A tyrosine on an accessible β-strand marked the binding site of the target, a thioesterase from Bacteroidota, which was modelled with an 88-residue minibinder. All structures described here, and every gain, loss or lack of change in binding, were computed rather than measured.

Target sequence: MRTNEISFRIRYSETDQMGVVYHGNYAQYLELARVEWLRALGISYKNMEEGGIMLPVISLSIKYLKPALYDDLITVKVILNKKPAVRIEFDYEITNEAGELLATANTVLVFMDMKRKRPTKCPQLLLDKLKY

Starting binder sequence: GKVRVTLTLLQALVLHARLAAIANEYVVYYEFDDASPGAYERMVAALPSDEVEEEGVPRLSAGVRELRARVRDDEVTVDYEDDGAPLQ

The two are predicted to dock like this:
Amino acid sequence: MRTNEISFRIRYSETDQMGVVYHGNYAQYLELARVEWLRALGISYKNMEEGGIMLPVISLSIKYLKPALYDDLITVKVILNKKPAVRIEFDYEITNEAGELLATANTVLVFMDMKRKRPTKCPQLLLDKLKY
Amino acid sequence: GKVRVTLTLLQALVLHARLAAIANEYVVYYEFDDASPGAYERMVAALPSDEVEEEGVPRLSAGVRELRARVRDDEVTVDYEDDGAPLQ
């Protein structure tokens, strides 16, 4: 199991007039968190794409438990429980500063060979970093 | 009963917003066509604002707590359980 956490403050542009985060913004929080999860392993998403591998999302689920509010400091924890193969699956936990669970999520992404335009195996560099 | 509707991506996002307005806790699932990686990005970019109105979006009963959406280009099949009959 490999984890990473990021934290950031919710801004007005992410919220309605009552200060509640629009439900659709959560997808962007998940993206930020998984990009930083890769960066923590020394793997830039940009460099992976420059090397010809994309990592598009093929499924997304979000369970909304409590609202996130303007000016909350939220923490997004990214969890990898399974060895990547052609696909990589992340679980997420989103908490506020008080430690309350605001949301949980799951994404499945596929390693895609951009030149051949078809799925491919997880890059060996990533597997080596994960020590499977 | 079980409901299945075919919506545009924008209609599906409005439906998601309606669920968010009626439920304190709920879950949504999105599945995207392997050959259409831009669908996720389009979904995020088309997030509803205060002024978004769209025809053809089902009304949800107060008890709905889950949506399952399969996205293929701009066509979204949404499944959910709704114990109330739509009014109108």

In the starting complex, the binder's second strand paired with that target strand. Binder Tyr26, Val28, Tyr30 and Phe32 made backbone hydrogen bonds to target Tyr64, Ile62, Leu60 and Ile58, respectively, while two binder helices covered the adjoining surface. Each trial modified the running best, initially the starting binder, and its substitutions were kept only if predicted binding improved.

## Trial 1: F32Y

F32Y added a hydroxyl to binder Phe32, which lay against target Val57, Ile58 and Ser59. The predicted outcome was a large loss of affinity. Tyrosine kept the same contacts and backbone pairing, so these did not explain the result. Burying a polar group beside hydrophobic side chains may have been costly.

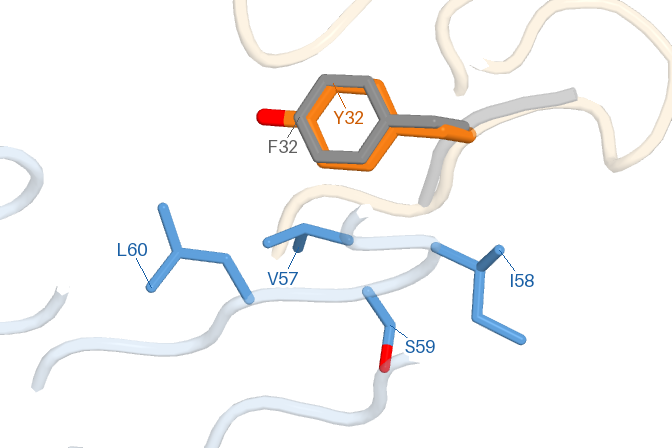
F32Y beside target Val57, Ile58, Ser59 and Leu60, with the old side chain gray, the new one orange and target residues blue. Only one of the repeated predictions is pictured each time, with dashes for its possible hydrogen bonds; the text goes by what most predictions agree on, which may be fewer bonds.

## Trial 2: Y29F, E31S, F32M

These substitutions altered the binder's second strand, where Tyr29 touched target Ser61, Glu31 grazed target Ile58 and Ser59, and Phe32 covered target Val57 to Ser59. The variant was predicted to be a far weaker binder than the running best. Its contacts were essentially unchanged. Replacing a flat ring with flexible methionine may have loosened the fit, but no substitution was isolated.

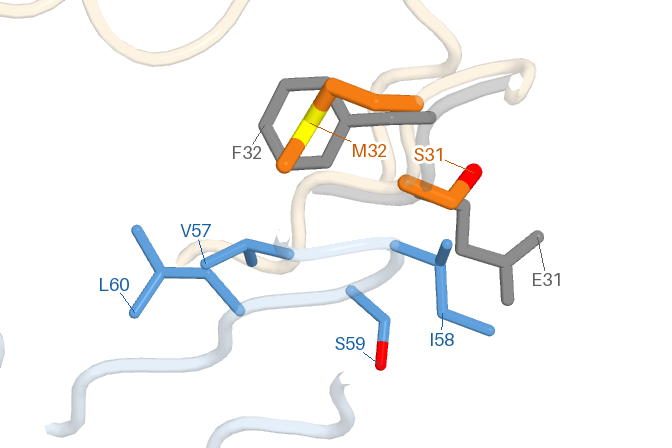
F32M and E31S beside target Val57, Ile58, Ser59 and Leu60.

## Trial 3: K2E, Y29T, V44I

Binder Lys2, in the first strand, had no stable target contact, whereas Tyr29 met target Ser61 and Val44, in the second helix, met target Gln28. Together, the substitutions were computed to be binding-neutral. Binder Thr29 hydrogen-bonded to target Ser61, and binder Ile44 additionally reached target Ala27. Binder His16 gained a hydrogen bond to target His23, but binder Tyr30 stopped packing against target Leu60, so gains and losses may have cancelled.

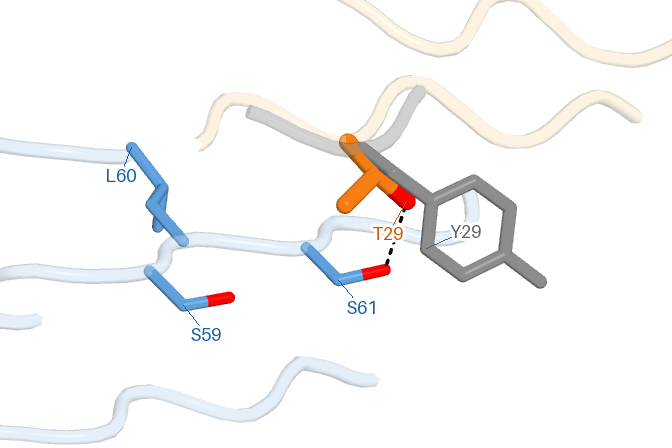
Y29T beside target Ser59, Leu60 and Ser61.

## Trial 4: E25Y

E25Y replaced binder Glu25, a loop residue that rested on target Leu65 just ahead of the paired strand. Its computed effect on binding was strongly unfavorable. The tyrosine found no lasting contact with the target, and the binder shifted position, suggesting that this side chain was poorly accommodated in the original arrangement.

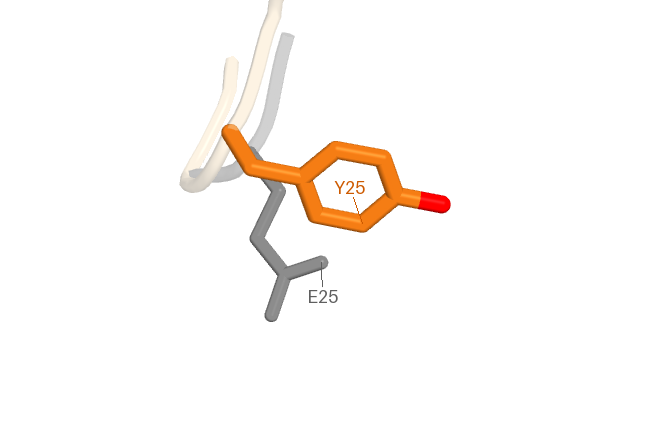
E25Y, with the earlier binder superimposed on the variant's pose and no target residue near enough to draw.

## Trial 5: Y26L

Y26L removed the ring of binder Tyr26, which both packed against target Tyr64 and paired with its backbone. On this prediction, the substitution would make binding much weaker. The variant could not be placed reliably, leaving its contacts unknown. Leucine can make the same backbone bonds, so the loss of aromatic packing was a plausible cause.

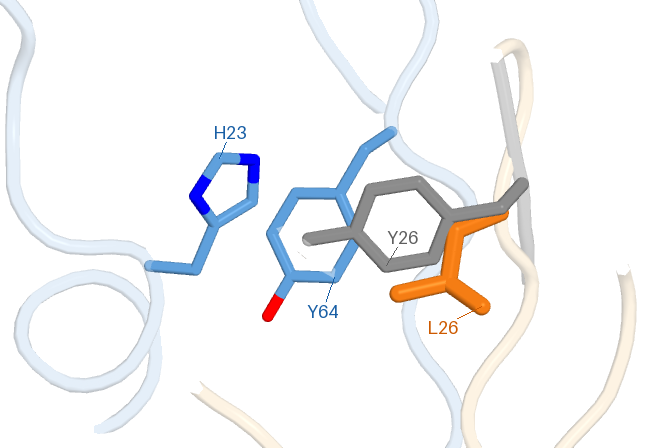
Y26L beside target His23 and Tyr64.

## Trial 6: Y40F

Y40F removed the hydroxyl from binder Tyr40, a second-helix residue in contact with target Val57. Against the running best, the variant ranked far lower for predicted binding. Its position on the target was uncertain. Because the ring was retained, the result suggested a role for the hydroxyl, perhaps in polar interactions with nearby target Glu31 or Arg34.

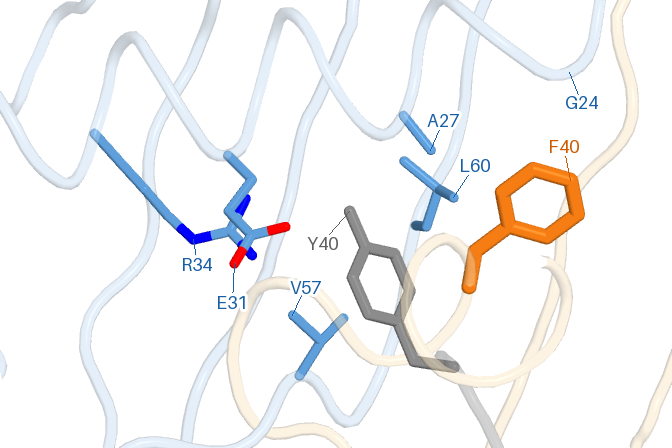
Y40F superimposed on the earlier pose, with target Gly24, Ala27, Glu31, Arg34, Val57 and Leu60.

## Trial 7: H16L, Y26F, Y40I

Binder His16, in the first helix, touched target His23 and Tyr64, while binder Tyr26 and Tyr40 met target Tyr64 and Val57, respectively. The predicted outcome of replacing all three was a loss of affinity. In a shifted pose, binder Leu16 kept only target His23, binder Phe26 also reached that histidine, and binder Ile40 scarcely met target Val57. Binder Pro37 gained contact with target Met54, but binder Glu41 approached the like-charged target Glu31. Repulsion and poorer packing may both have contributed.

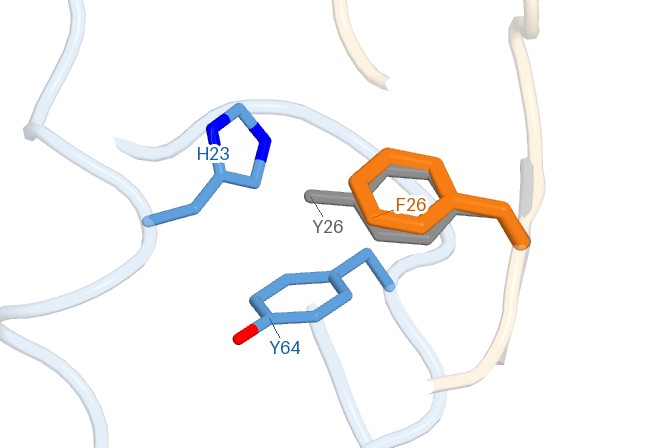
Y26F beside target His23 and Tyr64.

## Trial 8: P48R

P48R replaced binder Pro48, which sat in the second helix and only brushed target Tyr22. The variant was predicted to be a stronger binder than the running best, and P48R was carried forward. The arginine lay against target Gln28. Its long, polar side chain probably suited this polar helical surface, and removing proline may also have favored the binder's helix.

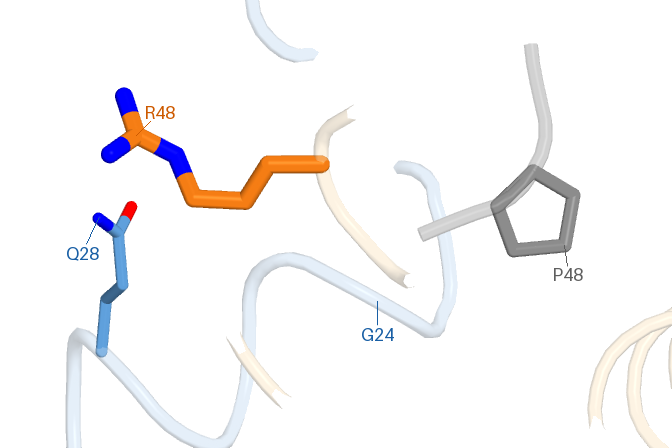
P48R beside target Gly24 and Gln28, with the earlier binder superimposed on the variant's pose.

## Trial 9: V27T

V27T changed binder Val27, a second-strand residue lying against target Lys63. The substitution was binding-neutral in the model. Threonine preserved the contact, probably because it has nearly the shape of valine and shares its preference for β-strands.

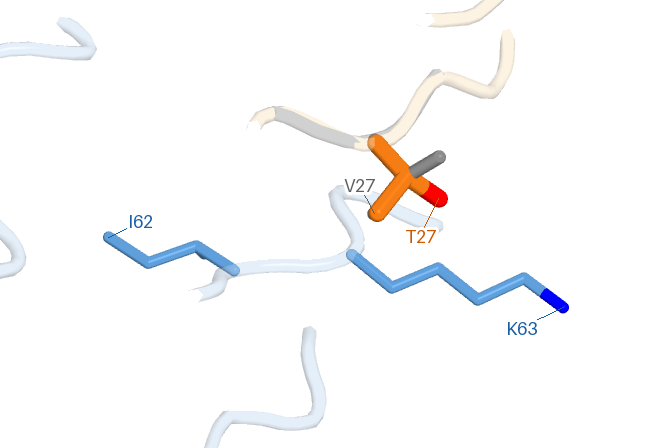
V27T beside target Ile62 and Lys63.

## Trial 10: V27T, Y29T, D34I

Binder Val27 and Tyr29 touched target Lys63 and Ser61, respectively, while binder Asp34, in the following loop, had no persistent partner. The combined effect on predicted binding was favorable, and all three substitutions were carried forward.

Binder Ile34 packed against target Val110 and Met112, and binder Thr29 hydrogen-bonded to target Ser61. Binder Thr27 only skimmed the target strand, and binder Tyr30 lost its packing against target Leu60. The new hydrophobic contact was the likeliest source of the gain, since both threonines had appeared in neutral variants, although D34I was not tested alone.

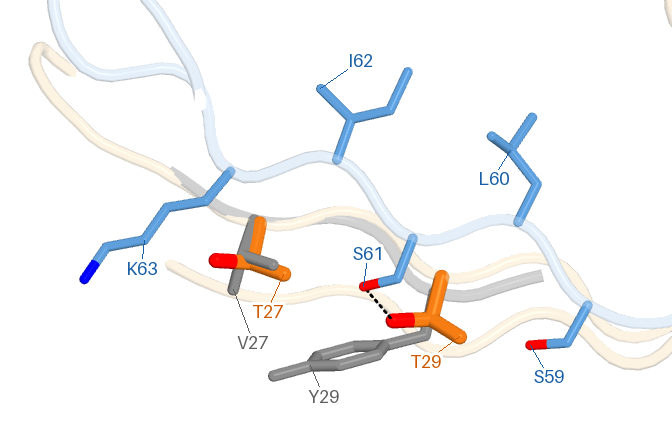
Y29T and V27T along the target strand from Ser59 to Lys63.

## Trial 11: T29H

T29H replaced binder Thr29, which touched and hydrogen-bonded to target Ser61. On this prediction, binding would be about the same. Histidine maintained both interactions, although binder His16 lost a hydrogen bond to target Tyr64. The position appeared to accept polar side chains of quite different shapes.

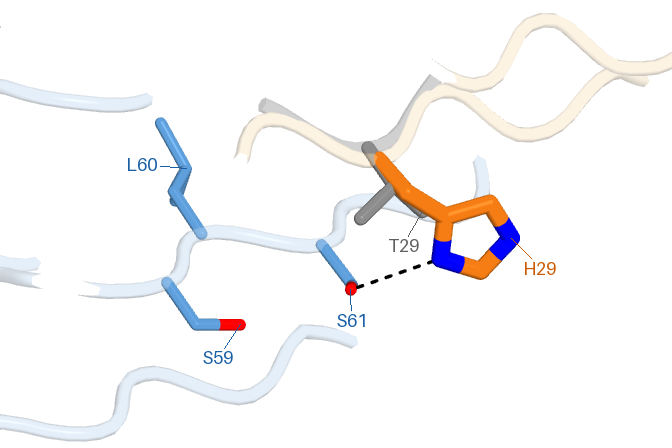
T29H beside target Ser59, Leu60 and Ser61.

## Trial 12: R48T

R48T shortened binder Arg48, which in the running best both packed against and hydrogen-bonded to target Gln28. The variant ranked about equally with that design for predicted binding. Threonine hardly reached the glutamine, suggesting that the earlier gain owed more to removing proline than to the specific contacts of arginine. The running best retained Arg48.

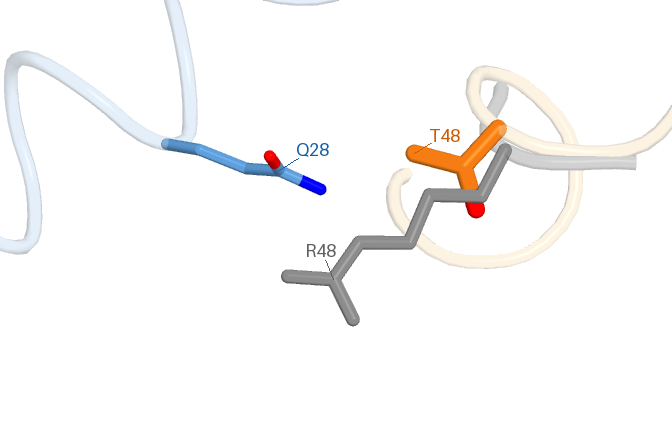
R48T beside target Gln28.

## Trial 13: T6I, M43L, V44I

Binder Thr6, in the first strand, made no consistent target contact. In the binder's second helix, Met43 grazed target Leu60, and Val44 grazed target Ala27 and Gln28. The predicted outcome was no appreciable change in affinity. The new side chains engaged the target no more than the old ones, which probably accounted for the tolerance.

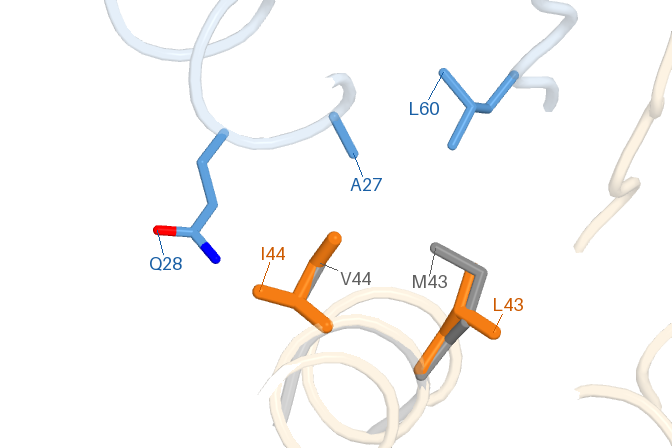
V44I and M43L beside target Ala27, Gln28 and Leu60.

## Trial 14: Y26W

Y26W enlarged the ring of binder Tyr26, the strand partner of target Tyr64. The variant was expected to bind much like the running best. Tryptophan kept the packing and backbone pairing, although binder His16 lost its hydrogen bond to target Tyr64. The contrast with leucine supported a preference for an aromatic side chain here.

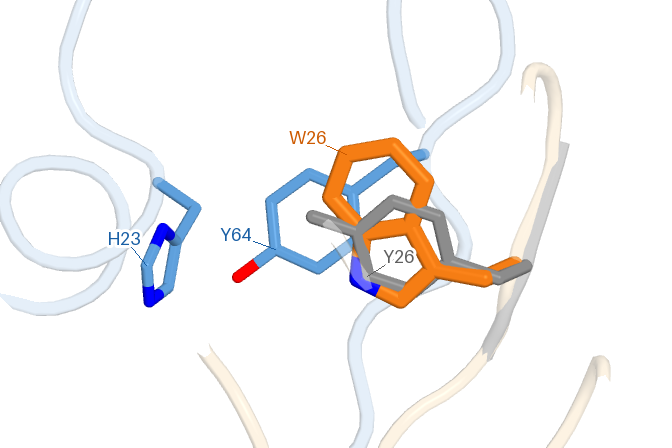
Y26W beside target His23 and Tyr64.

## Trial 15: F32K

F32K introduced a charge at binder Phe32, which rested on target Val57 and Ile58. It was a large loss for predicted binding. Lysine retained the backbone bond and packing with target Ile58 but lost target Val57. Binder Ile34 also lost target Val110, and binder His16 its hydrogen bond to target Tyr64, although binder Tyr40 gained target Leu60. As with tyrosine, a polar tip seemed ill suited to this hydrophobic patch.

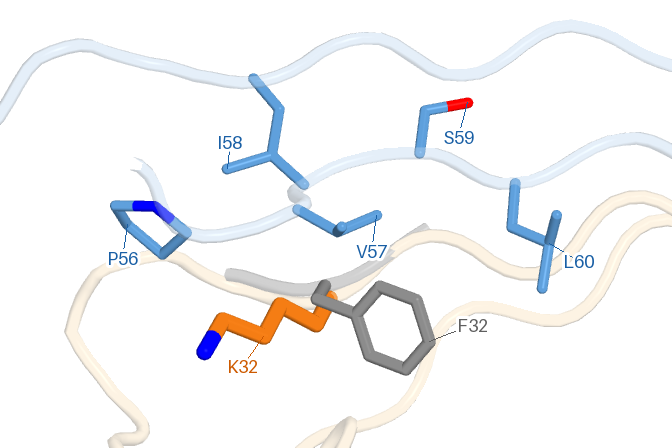
F32K beside target Pro56, Val57, Ile58, Ser59 and Leu60.

## Trial 16: T29L, I34F, Y40M

Binder Thr29 hydrogen-bonded to target Ser61, and binder Ile34 covered target Val110 and Met112. Binder Tyr40 touched target Val57 and, in this design, hydrogen-bonded to target Arg34. The computed effect of the three substitutions on binding was strongly unfavorable. Both hydrogen bonds disappeared, as did that between binder His16 and target Tyr64, and binder Phe34 exchanged target Val110 for Ile58. Loss of the Tyr40 hydroxyl offered an explanation consistent with Y40F, but the effects could not be separated.

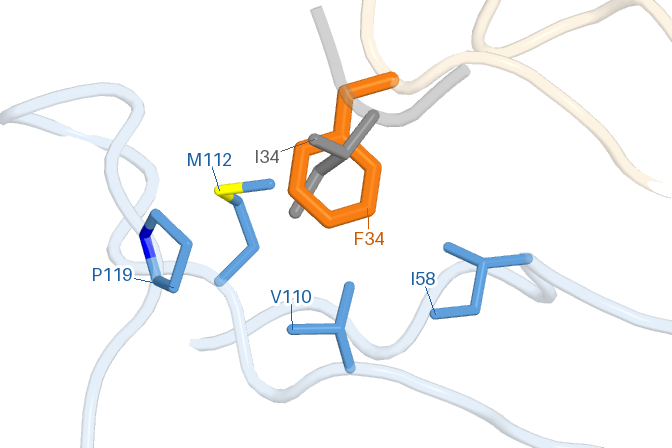
I34F beside target Ile58, Val110, Met112 and Pro119.

## Trial 17: L13A

L13A trimmed binder Leu13, a first-helix residue without a stable target contact. On this prediction, binding would be stronger, and the substitution was carried forward. Alanine itself only brushed target His23. Elsewhere, binder Val44 packed against target Ala27 and binder Arg48 hydrogen-bonded to target Asn25, while binder Leu47 lost target Gly24. The smaller side chain may have acted indirectly, letting the helices settle differently on the target.

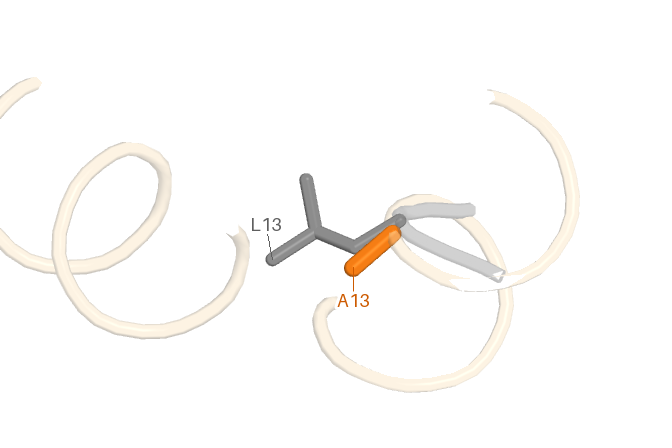
L13A, with no target residue near enough to draw.

## Trial 18: Y26F

Y26F removed the hydroxyl from binder Tyr26, opposite target Tyr64. Compared with the running best, the variant ranked about equally for predicted binding. Phenylalanine kept the packing and backbone bond and also reached target His23, a contact that binder His16 lost. The hydroxyl thus appeared dispensable, which pointed to H16L or Y40I as the source of the loss in trial 7, albeit in a different background.

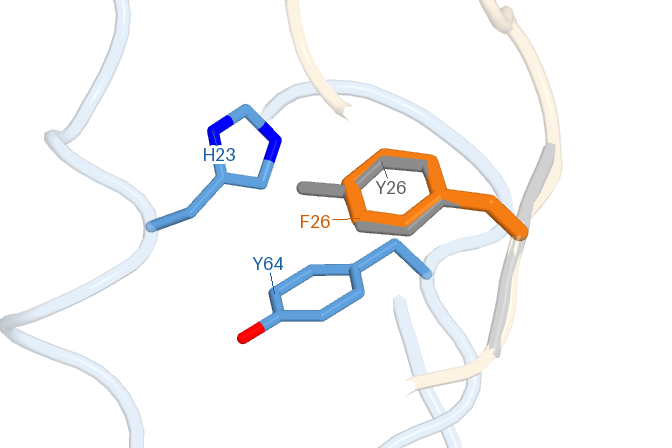
Y26F beside target His23 and Tyr64.

## Trial 19: E25W

E25W placed a large ring at binder Glu25, the loop residue touching target Leu65. The substitution was computed to be binding-neutral. Tryptophan kept that contact and added target Lys63 without evident benefit. Neither bulk nor loss of charge alone could therefore explain the result with tyrosine, and staying in contact with target Leu65 may have mattered more.

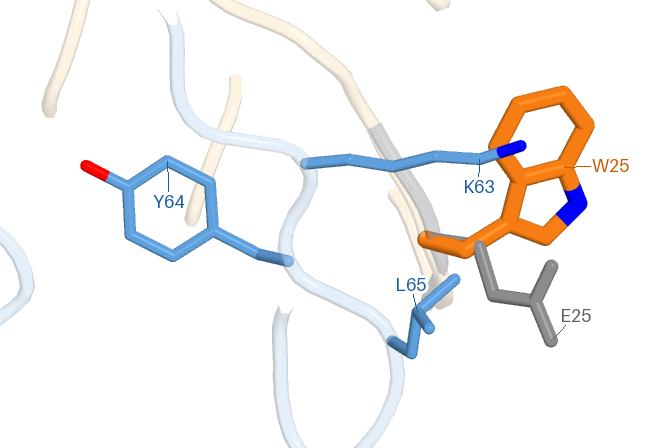
E25W beside target Lys63, Tyr64 and Leu65.

## The final design and its interface

The best design overall came from trial 17 and carried L13A, V27T, Y29T, D34I and P48R. It ranked far above the starting binder for predicted binding, and its interface was modelled with confidence.

Final binder sequence: GKVRVTLTLLQAAVLHARLAAIANEYTVTYEFDIASPGAYERMVAALRSDEVEEEGVPRLSAGVRELRARVRDDEVTVDYEDDGAPLQ

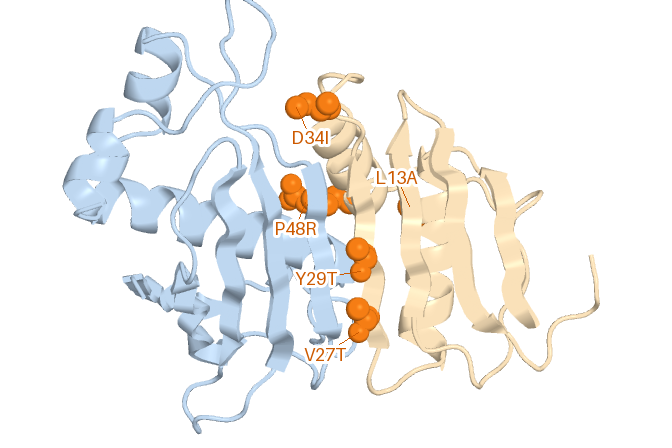
The final complex, with the target pale blue, the binder pale orange and side chains that differ from the start shown as orange spheres.

The predictions favored a binder strand that paired with the target from Ile58 to Tyr64 and carried an aromatic residue at each end. At binder position 26, tyrosine, phenylalanine and tryptophan all served, whereas leucine did not. Position 32 was stricter, favoring phenylalanine against target Val57 and Ile58. Between them, binder position 27 accepted valine or threonine, and threonine or histidine at position 29 could hydrogen-bond to target Ser61.

Around this strand, the favored binder kept Tyr40 with its hydroxyl, held His16 against target His23 and Tyr64, and placed hydrophobic Ile34 on target Val110 and Met112, although positions 16 and 34 were never varied alone. The predictions also preferred alanine to leucine at binder position 13, arginine or threonine to proline at 48, and a side chain at 25, glutamate or tryptophan, that stayed on target Leu65. They argued most strongly against a hydroxyl or positive charge at binder position 32, loss of the ring at 26, loss of the hydroxyl at 40, and tyrosine at 25.